# Substitutions in a minibinder against a BrnT family toxin

The target is a BrnT family toxin from Candidatus Roizmanbacteria.

Target sequence: MKRLIWDDINREHIKKHGVRVKEVNEAYLNKKLVSLSYLRRIKILGTTNKGRLLAIIISQNYCVVTARDMSRKERTKYYEKFKTD

Starting binder: MSRREIIREMAAMDRDDLLDYLEFVEEDAGEELARAVLAIVESYMAEPGSAMLSKDATPAQVARLYAIVRRLRRRVNQ

In silico complex, binder last:
């Protein structure tokens, strides 16, 4: 599994959502859903080790664009997928 | 990217993707794109019942939208 790429810019972006680098890395390792998002970005839905549900947006080369809590619609989609797996 | 192309891309996004895109534009886009996107978003906000911004939006999504737009306006008006 490829590692996420971090820099000072994306570390600052996730602070806006109260998300820590450790949480993003955990949710990435625990991810259950991967889909396309805007501008050919990749959206990853995953759970931190403590159960926080995150949406992570990355570039095609695995650079983190942003990370935030899942929306209600994303949580619904996530749980539906988890139930069928 | 032309205004027409931007509108077409934004219309294809679901609300979560649209909010993520708007945040990206506010944070990282050049001035020309930021101005164009702001103008488009403000035209949608002026139209009651706009499907892009109003359909099935949660209070949290509405709050996020307004926060992003506030920051984008501030950036554009510098």
């Amino acid at each position: 599994m490829k590692r996420l790429i971090w820099d000072d810019i994306n570390r600052e972006h996730i602070k806006k959502h109260g998300v820590r680098v450790k949480e993003v890395n955990e949710a990435y390792l625990n991810k259950k859903l991967v889909s396309l998002s805007y501008l050919r970005r990749i959206k990853i839905l995953g759970t931190t080790n403590k159960g926080r549900l995150l949406a992570i947006i990355i570039s095609q080369n695995y650079c983190v664009v942003t990370a935030r809590d899942m929306s209600r619609k994303e949580r619904t989609k996530y749980y539906e997928k988890f139930k069928t797996d | 990217m032309s205004r027409r192309e931007i509108i077409r891309e934004m219309a294809a996004m679901d609300r979560d993707d649209l909010l993520d895109y708007l945040e990206f534009v506010e944070e990282d886009a050049g001035e020309e794109l930021a101005r164009a996107v702001l103008a488009i978003v403000e035209s949608y906000m002026a139209e009651p019942g706009s499907a892009m911004l109003s359909k099935d939006a949660t209070p949290a999504q509405v709050a996020r939208l307004y926060a992003i737009v506030r920051r984008l306006r501030r950036r554009v008006n510098q």

All structures and binding outcomes here are computed predictions, not measurements.

## Trial 1

Problem: How do the binder substitutions D14->Y, D16->H and E27->L compare with the reference, initially the starting design?

Solution: Predicted affinity falls sharply, and no reliable complex emerges. In the reference, loop residue D14 grazes target K73, while in helix 2, D16 hydrogen-bonds to target S71 and E27 forms a salt bridge with target K16. Removing these acids may weaken attraction to the target's basic residues.

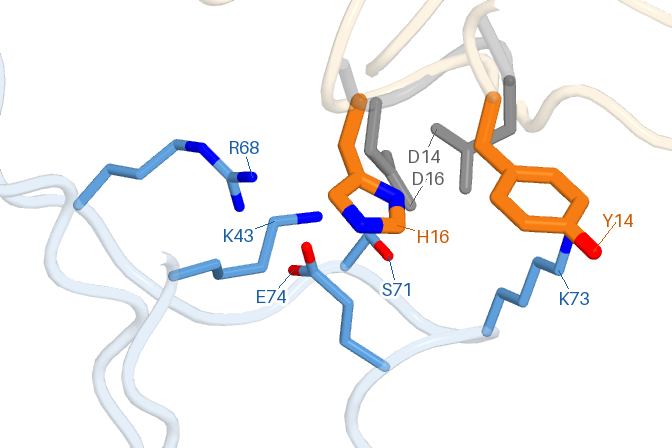
D16->H and D14->Y near target S71, K73 and E74, with old side chains gray, new ones orange and target residues blue. Here and below, any dashes link polar atoms that lie close in one sampled model; only those that persist from model to model count as bonds in the text.

## Trial 2

Problem: What follows from D16->Y and D28->Q in helix 2?

Solution: The variant ranks far lower, with its placement uncertain. D28 only brushes target H13, so the likelier cause is a bulky ring replacing D16, which fits against target S71 and E74.

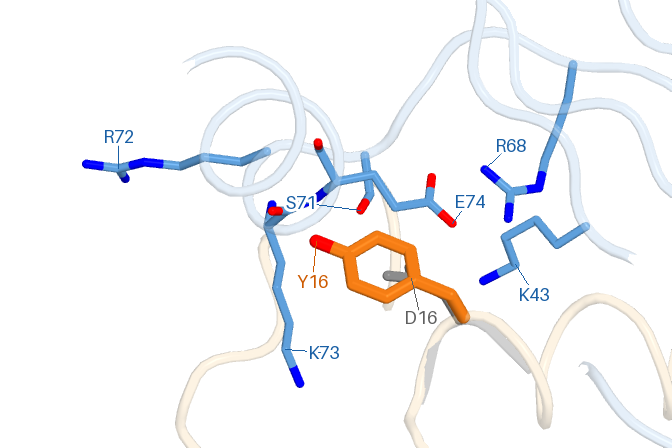
D16->Y near target S71 and E74.

## Trial 3

Problem: How does E27->K fare with R64->M in helix 4?

Solution: It scores far below the reference and has no dependable binding mode. Lysine would put a like charge beside target K16, E27's salt-bridge partner. Removing R64's positive charge near target R68 evidently does not compensate.

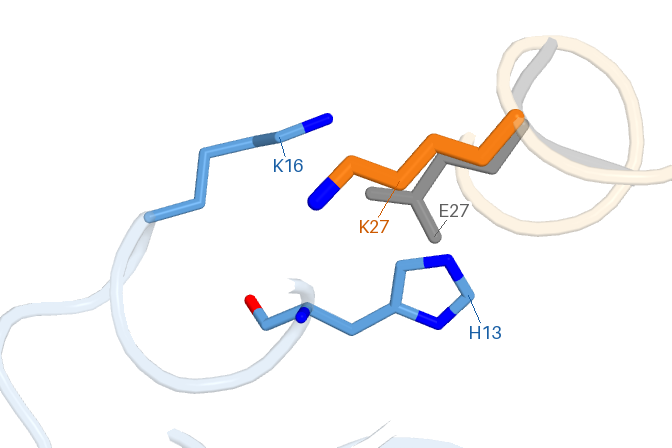
E27->K near target H13 and K16.

## Trial 4

Problem: What do M13->D, E27->S and R64->W do together?

Solution: Predicted affinity decreases greatly, leaving the pose unresolved. Loop residue M13 rests on target Y38, a nonpolar contact that aspartate suits poorly. Serine is probably too short to replace E27 against target H13 and K16.

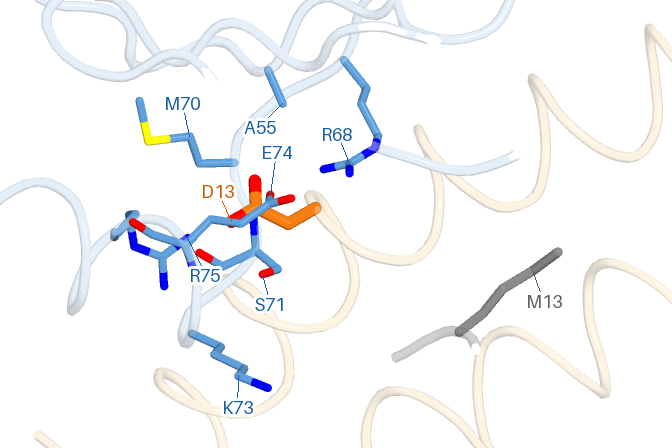
M13->D near target R68, M70 and S71.

## Trial 5

Problem: What happens with D20->G, Y21->N and E26->L in helix 2?

Solution: The design ranks much lower and cannot be placed reliably. D20 pairs with target R68 and touches target Y38 and I57, while Y21 covers target Y38 and L39. Smaller side chains would give up much of this, and glycine may loosen the helix.

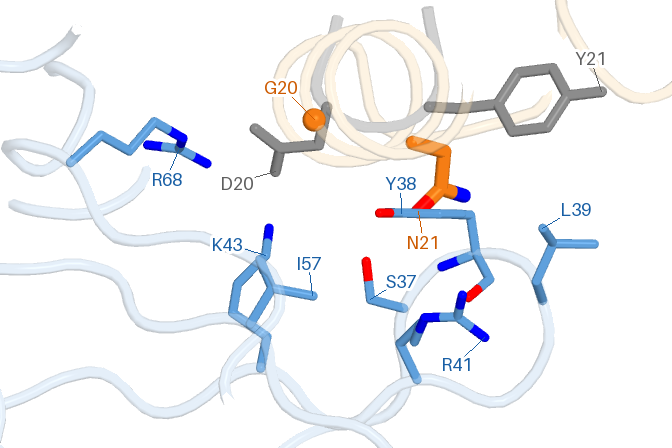
Y21->N and D20->G near target Y38, L39, I57 and R68.

## Trial 6

Problem: How does the binder respond to E23->L, F24->I and Q61->G?

Solution: Predicted affinity is far lower, with no convincing complex. Leucine cannot keep E23's hydrogen bond to target H17, and isoleucine may cover target Y38 and L39 less well than F24's ring. Q61 has no lasting target contact.

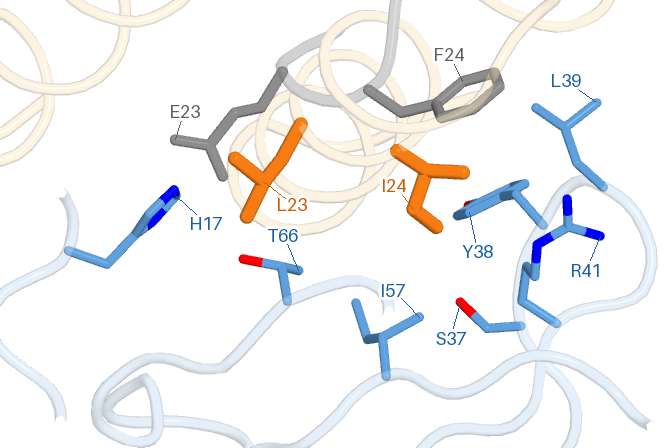
F24->I and E23->L near target H17, Y38 and L39.

## Trial 7

Problem: What is the effect of F24->Y and E27->F in helix 2?

Solution: Predicted affinity rises, and this design becomes the reference. Y24 keeps target Y38 and L39 and also reaches target R41. F27 trades the salt bridge with target K16 for packing against target I9, while still touching target H13. Added nonpolar contact plausibly outweighs the lost charge pair and D17's lost packing against target S37, though neither substitution is tested alone.

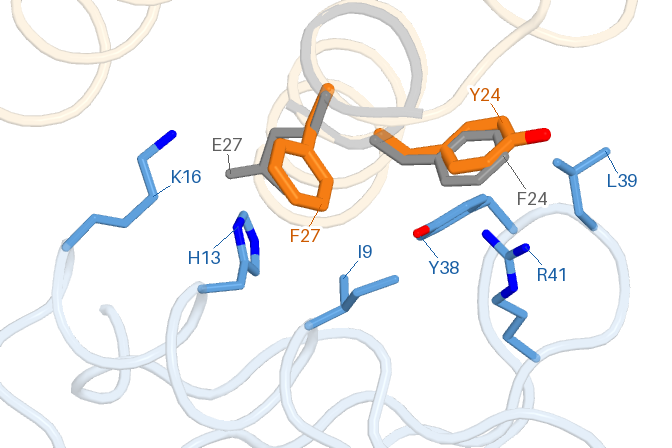
F24->Y and E27->F near target I9, H13, Y38, L39 and R41.

## Trial 8

Problem: Where do M13->E, D16->E and R71->L leave the design?

Solution: It scores far below the reference, without a settled pose. Glutamate puts charge into M13's contact with target Y38. At position 16 it preserves the charge, but its extra length may disturb the hydrogen bond to target S71. Losing binder R71's charge near target K16 brings no rescue.

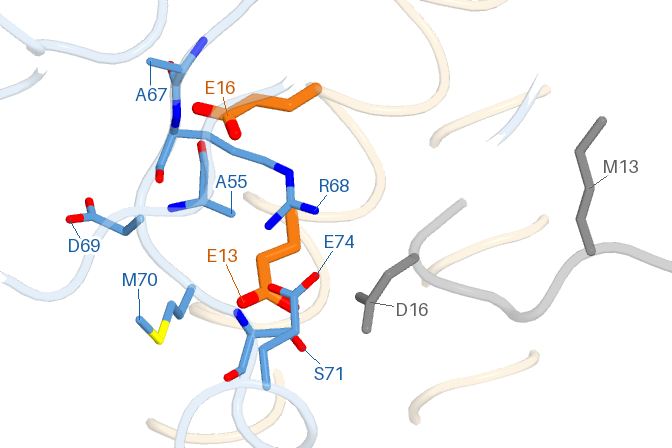
D16->E and M13->E near target R68, S71 and E74.

## Trial 9

Problem: How does I7->E in helix 1 fare with Y24->F?

Solution: Predicted affinity decreases. F24 retains target Y38 and L39 but loses target R41. Position 7 has no steady contact either way, though a charge there could unsettle the binder's fold, so the cause is ambiguous.

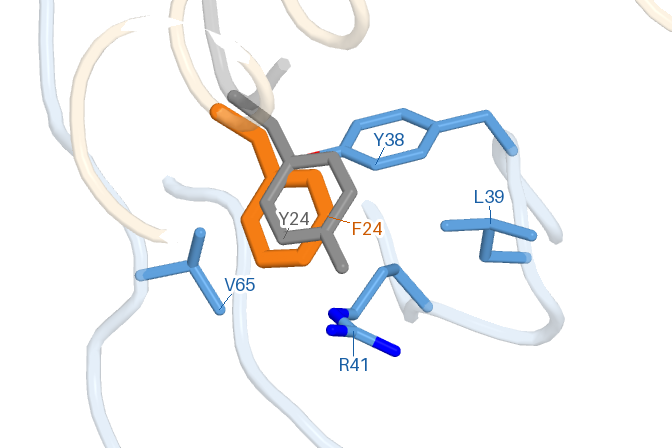
Y24->F near target Y38, L39 and R41.

## Trial 10

Problem: What if Y24->F comes with V41->A in helix 3 and K55->P in a loop?

Solution: Predicted affinity is about unchanged, and the reference stays. The contact with target R41 again disappears, suggesting it is dispensable, while D20 gains packing against target I57. Binder positions 41 and 55 remain off the interface.

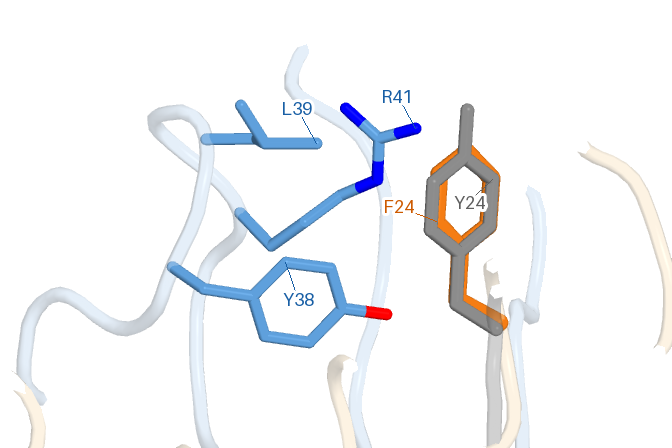
Y24->F beside target Y38, L39 and R41.

## Trial 11

Problem: What comes of E9->A in helix 1 and S43->R in helix 3?

Solution: The variant ranks about level with the reference and is not kept. Alanine loses only a marginal contact with target L39, and position 43 has no steady partner. D20 picks up target I57 without evident benefit.

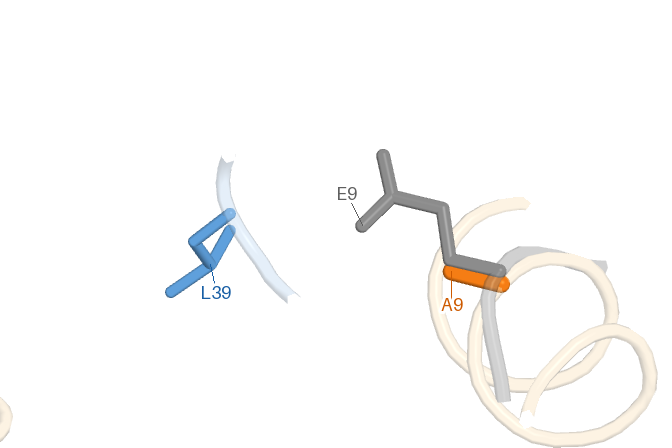
E9->A near target L39.

## Trial 12

Problem: How do Y21->A, E26->Y and F27->Y in helix 2 compare?

Solution: Predicted affinity falls steeply, and the docking is uncertain. Alanine removes the ring lying on target Y38 and L39, and Y26 cannot keep E26's salt bridge with target K16. Y27 adds a hydroxyl to the ring facing target I9 and H13. Any of these could contribute.

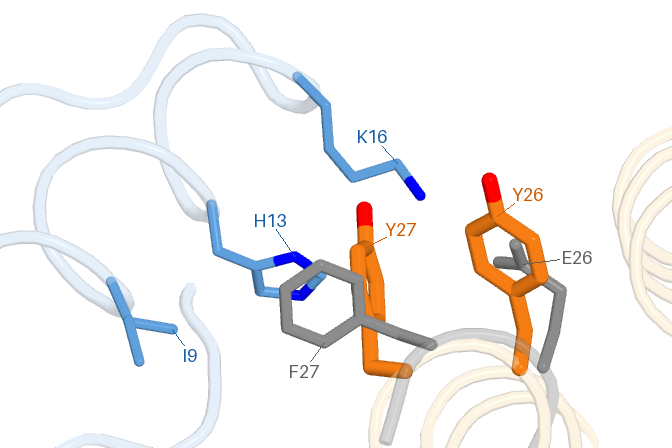
F27->Y and E26->Y near target I9, H13 and K16.

## Trial 13

Problem: What results from E9->Q, Y21->F and E23->F?

Solution: The design ranks far lower, with no trustworthy pose. Positions 9 and 21 change conservatively, so suspicion falls on F23, which cannot hydrogen-bond to target H17 as E23 does. A role for Y21's hydroxyl remains possible.

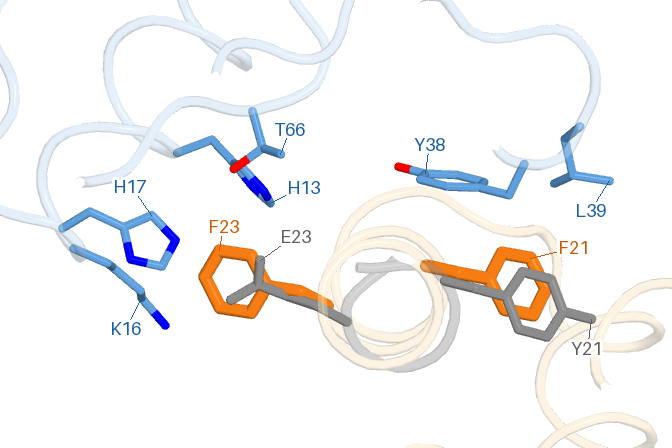
E23->F and Y21->F near target H13, H17, Y38 and L39.

## Trial 14

Problem: What do R4->S, D20->N and G49->Q do?

Solution: Predicted affinity is much lower, and the complex is poorly defined. Asparagine nearly matches D20's shape but lacks the charge for its salt bridge with target R68. That is the likeliest cause, since R4 and G49 have no steady target contacts.

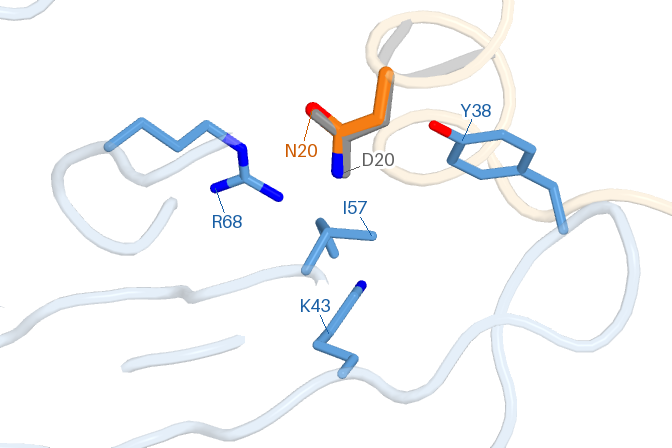
D20->N near target Y38 and R68.

## Trial 15

Problem: How does Y24->F fare with M45->L in helix 3 and I68->L in helix 4?

Solution: It scores above the reference and replaces it. F24 gives up target R41, and neither leucine steadily touches the target. Elsewhere, D17 and D20 gain packing against target S37 and I57 respectively, and E23 gains a hydrogen bond to target H13, while E26 loses its salt bridge with target K16. Since Y24->F brings no gain in trials 9 and 10, the leucines may help by adjusting how the helices sit.

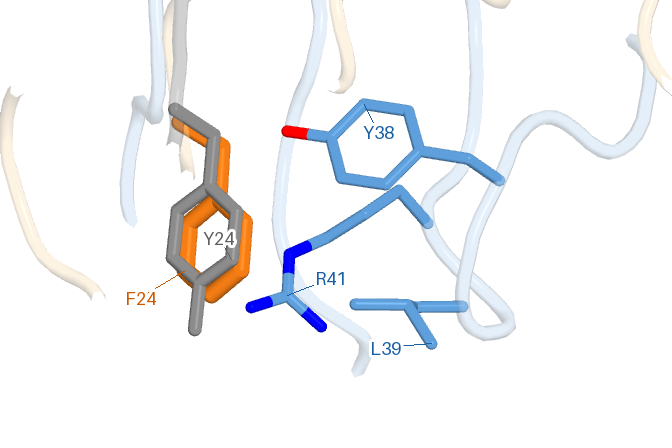
Y24->F next to target Y38, L39 and R41.

## Trial 16

Problem: What is the effect of D14->E, V41->A and Q61->S?

Solution: Predicted affinity decreases sharply. E14 forms salt bridges with target K73 and K77, but the contacts that D17, D20 and E23 gain in trial 15 vanish, as does Q61's faint touch on target S71. New charge pairs at the edge may not repay a poorer central fit.

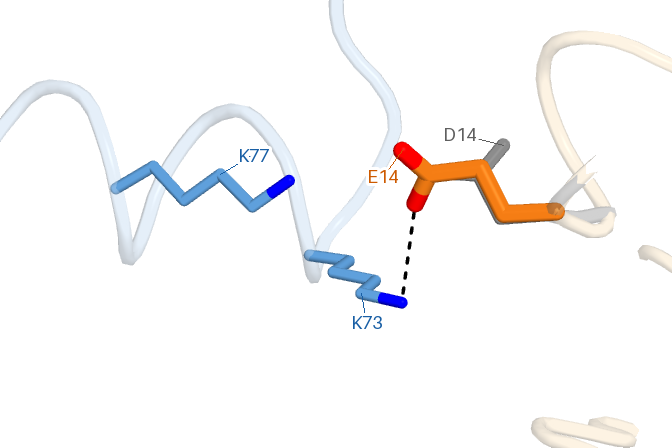
D14->E near target K73 and K77.

## Trial 17

Problem: What follows from Q61->N and R64->V in helix 4?

Solution: The variant ranks far lower. Valine removes a like charge near target R68, and N61 no longer brushes target S71. E23 loses its hydrogen bond and packing with target T66, and F27 shifts from target I9 to K16. The substitutions may displace helix 2 indirectly.

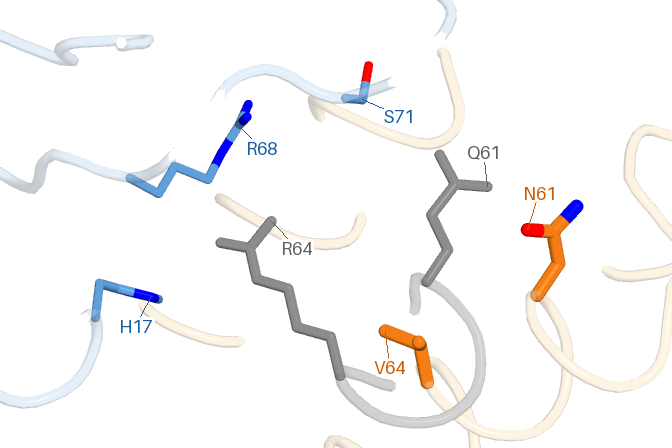
R64->V and Q61->N near target H17, R68 and S71.

## Trial 18

Problem: How do D14->E and D20->L fare together?

Solution: Predicted affinity is far lower, without a credible pose. Leucine might suit target Y38 and I57 but cannot pair with target R68, consistent with the glycine and asparagine variants. D14->E, shared with trial 16, may also contribute.

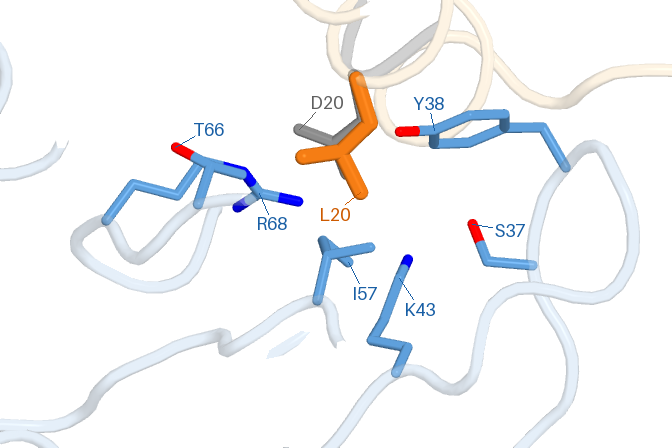
D20->L near target Y38, I57 and R68.

## Trial 19

Problem: What happens with M13->F and D16->S?

Solution: The design scores far below the reference, and its position is unresolved. A rigid ring may fit target Y38 less well than flexible methionine, and serine may not reproduce D16's hydrogen bond to target S71.

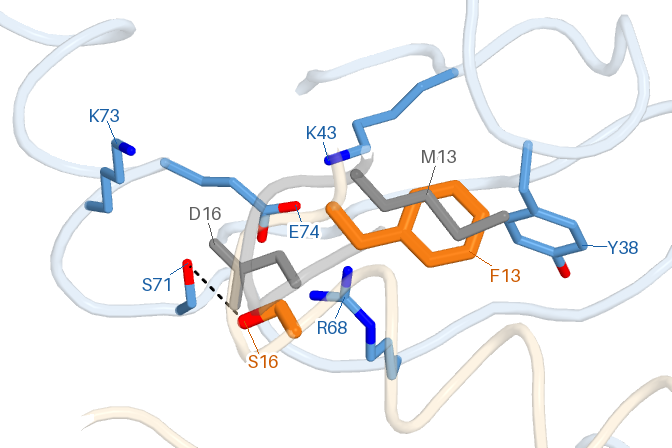
D16->S and M13->F near target Y38, S71 and E74.

## The final design

The best design comes from trial 15 and differs from the start by E27->F, M45->L and I68->L. It ranks far higher than the start, with a confidently predicted interface.

Final binder: MSRREIIREMAAMDRDDLLDYLEFVEFDAGEELARAVLAIVESYLAEPGSAMLSKDATPAQVARLYALVRRLRRRVNQ

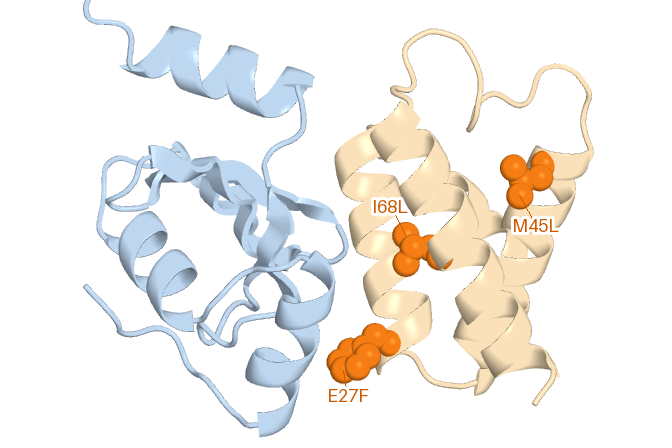
The final complex, with the target pale blue, the binder pale orange and side chains that differ from the start as orange spheres.

## What the target wants

The predictions favor an interface carried by helix 2, though grouped substitutions leave individual contributions inferred. Target Y38 and L39 suit aromatic rings at binder positions 21 (tyrosine) and 24 (phenylalanine or tyrosine), with M13 also against Y38. Target I9 and H13 suit phenylalanine at 27.

On the polar side, the predictions favor acids: D16 for target S71, D17 for target S37 and K43, D20 for target R68, and E23 for target H13, H17 and T66. Behind the interface, they favor L45 and L68 as a pair.

They argue against neutralizing D20, replacing M13, D16, Y21 or E23, or gaining peripheral salt bridges at the expense of central contacts. Nearby like charges are not automatically worth removing: every variant that replaces binder R64 or R71 ranks far lower.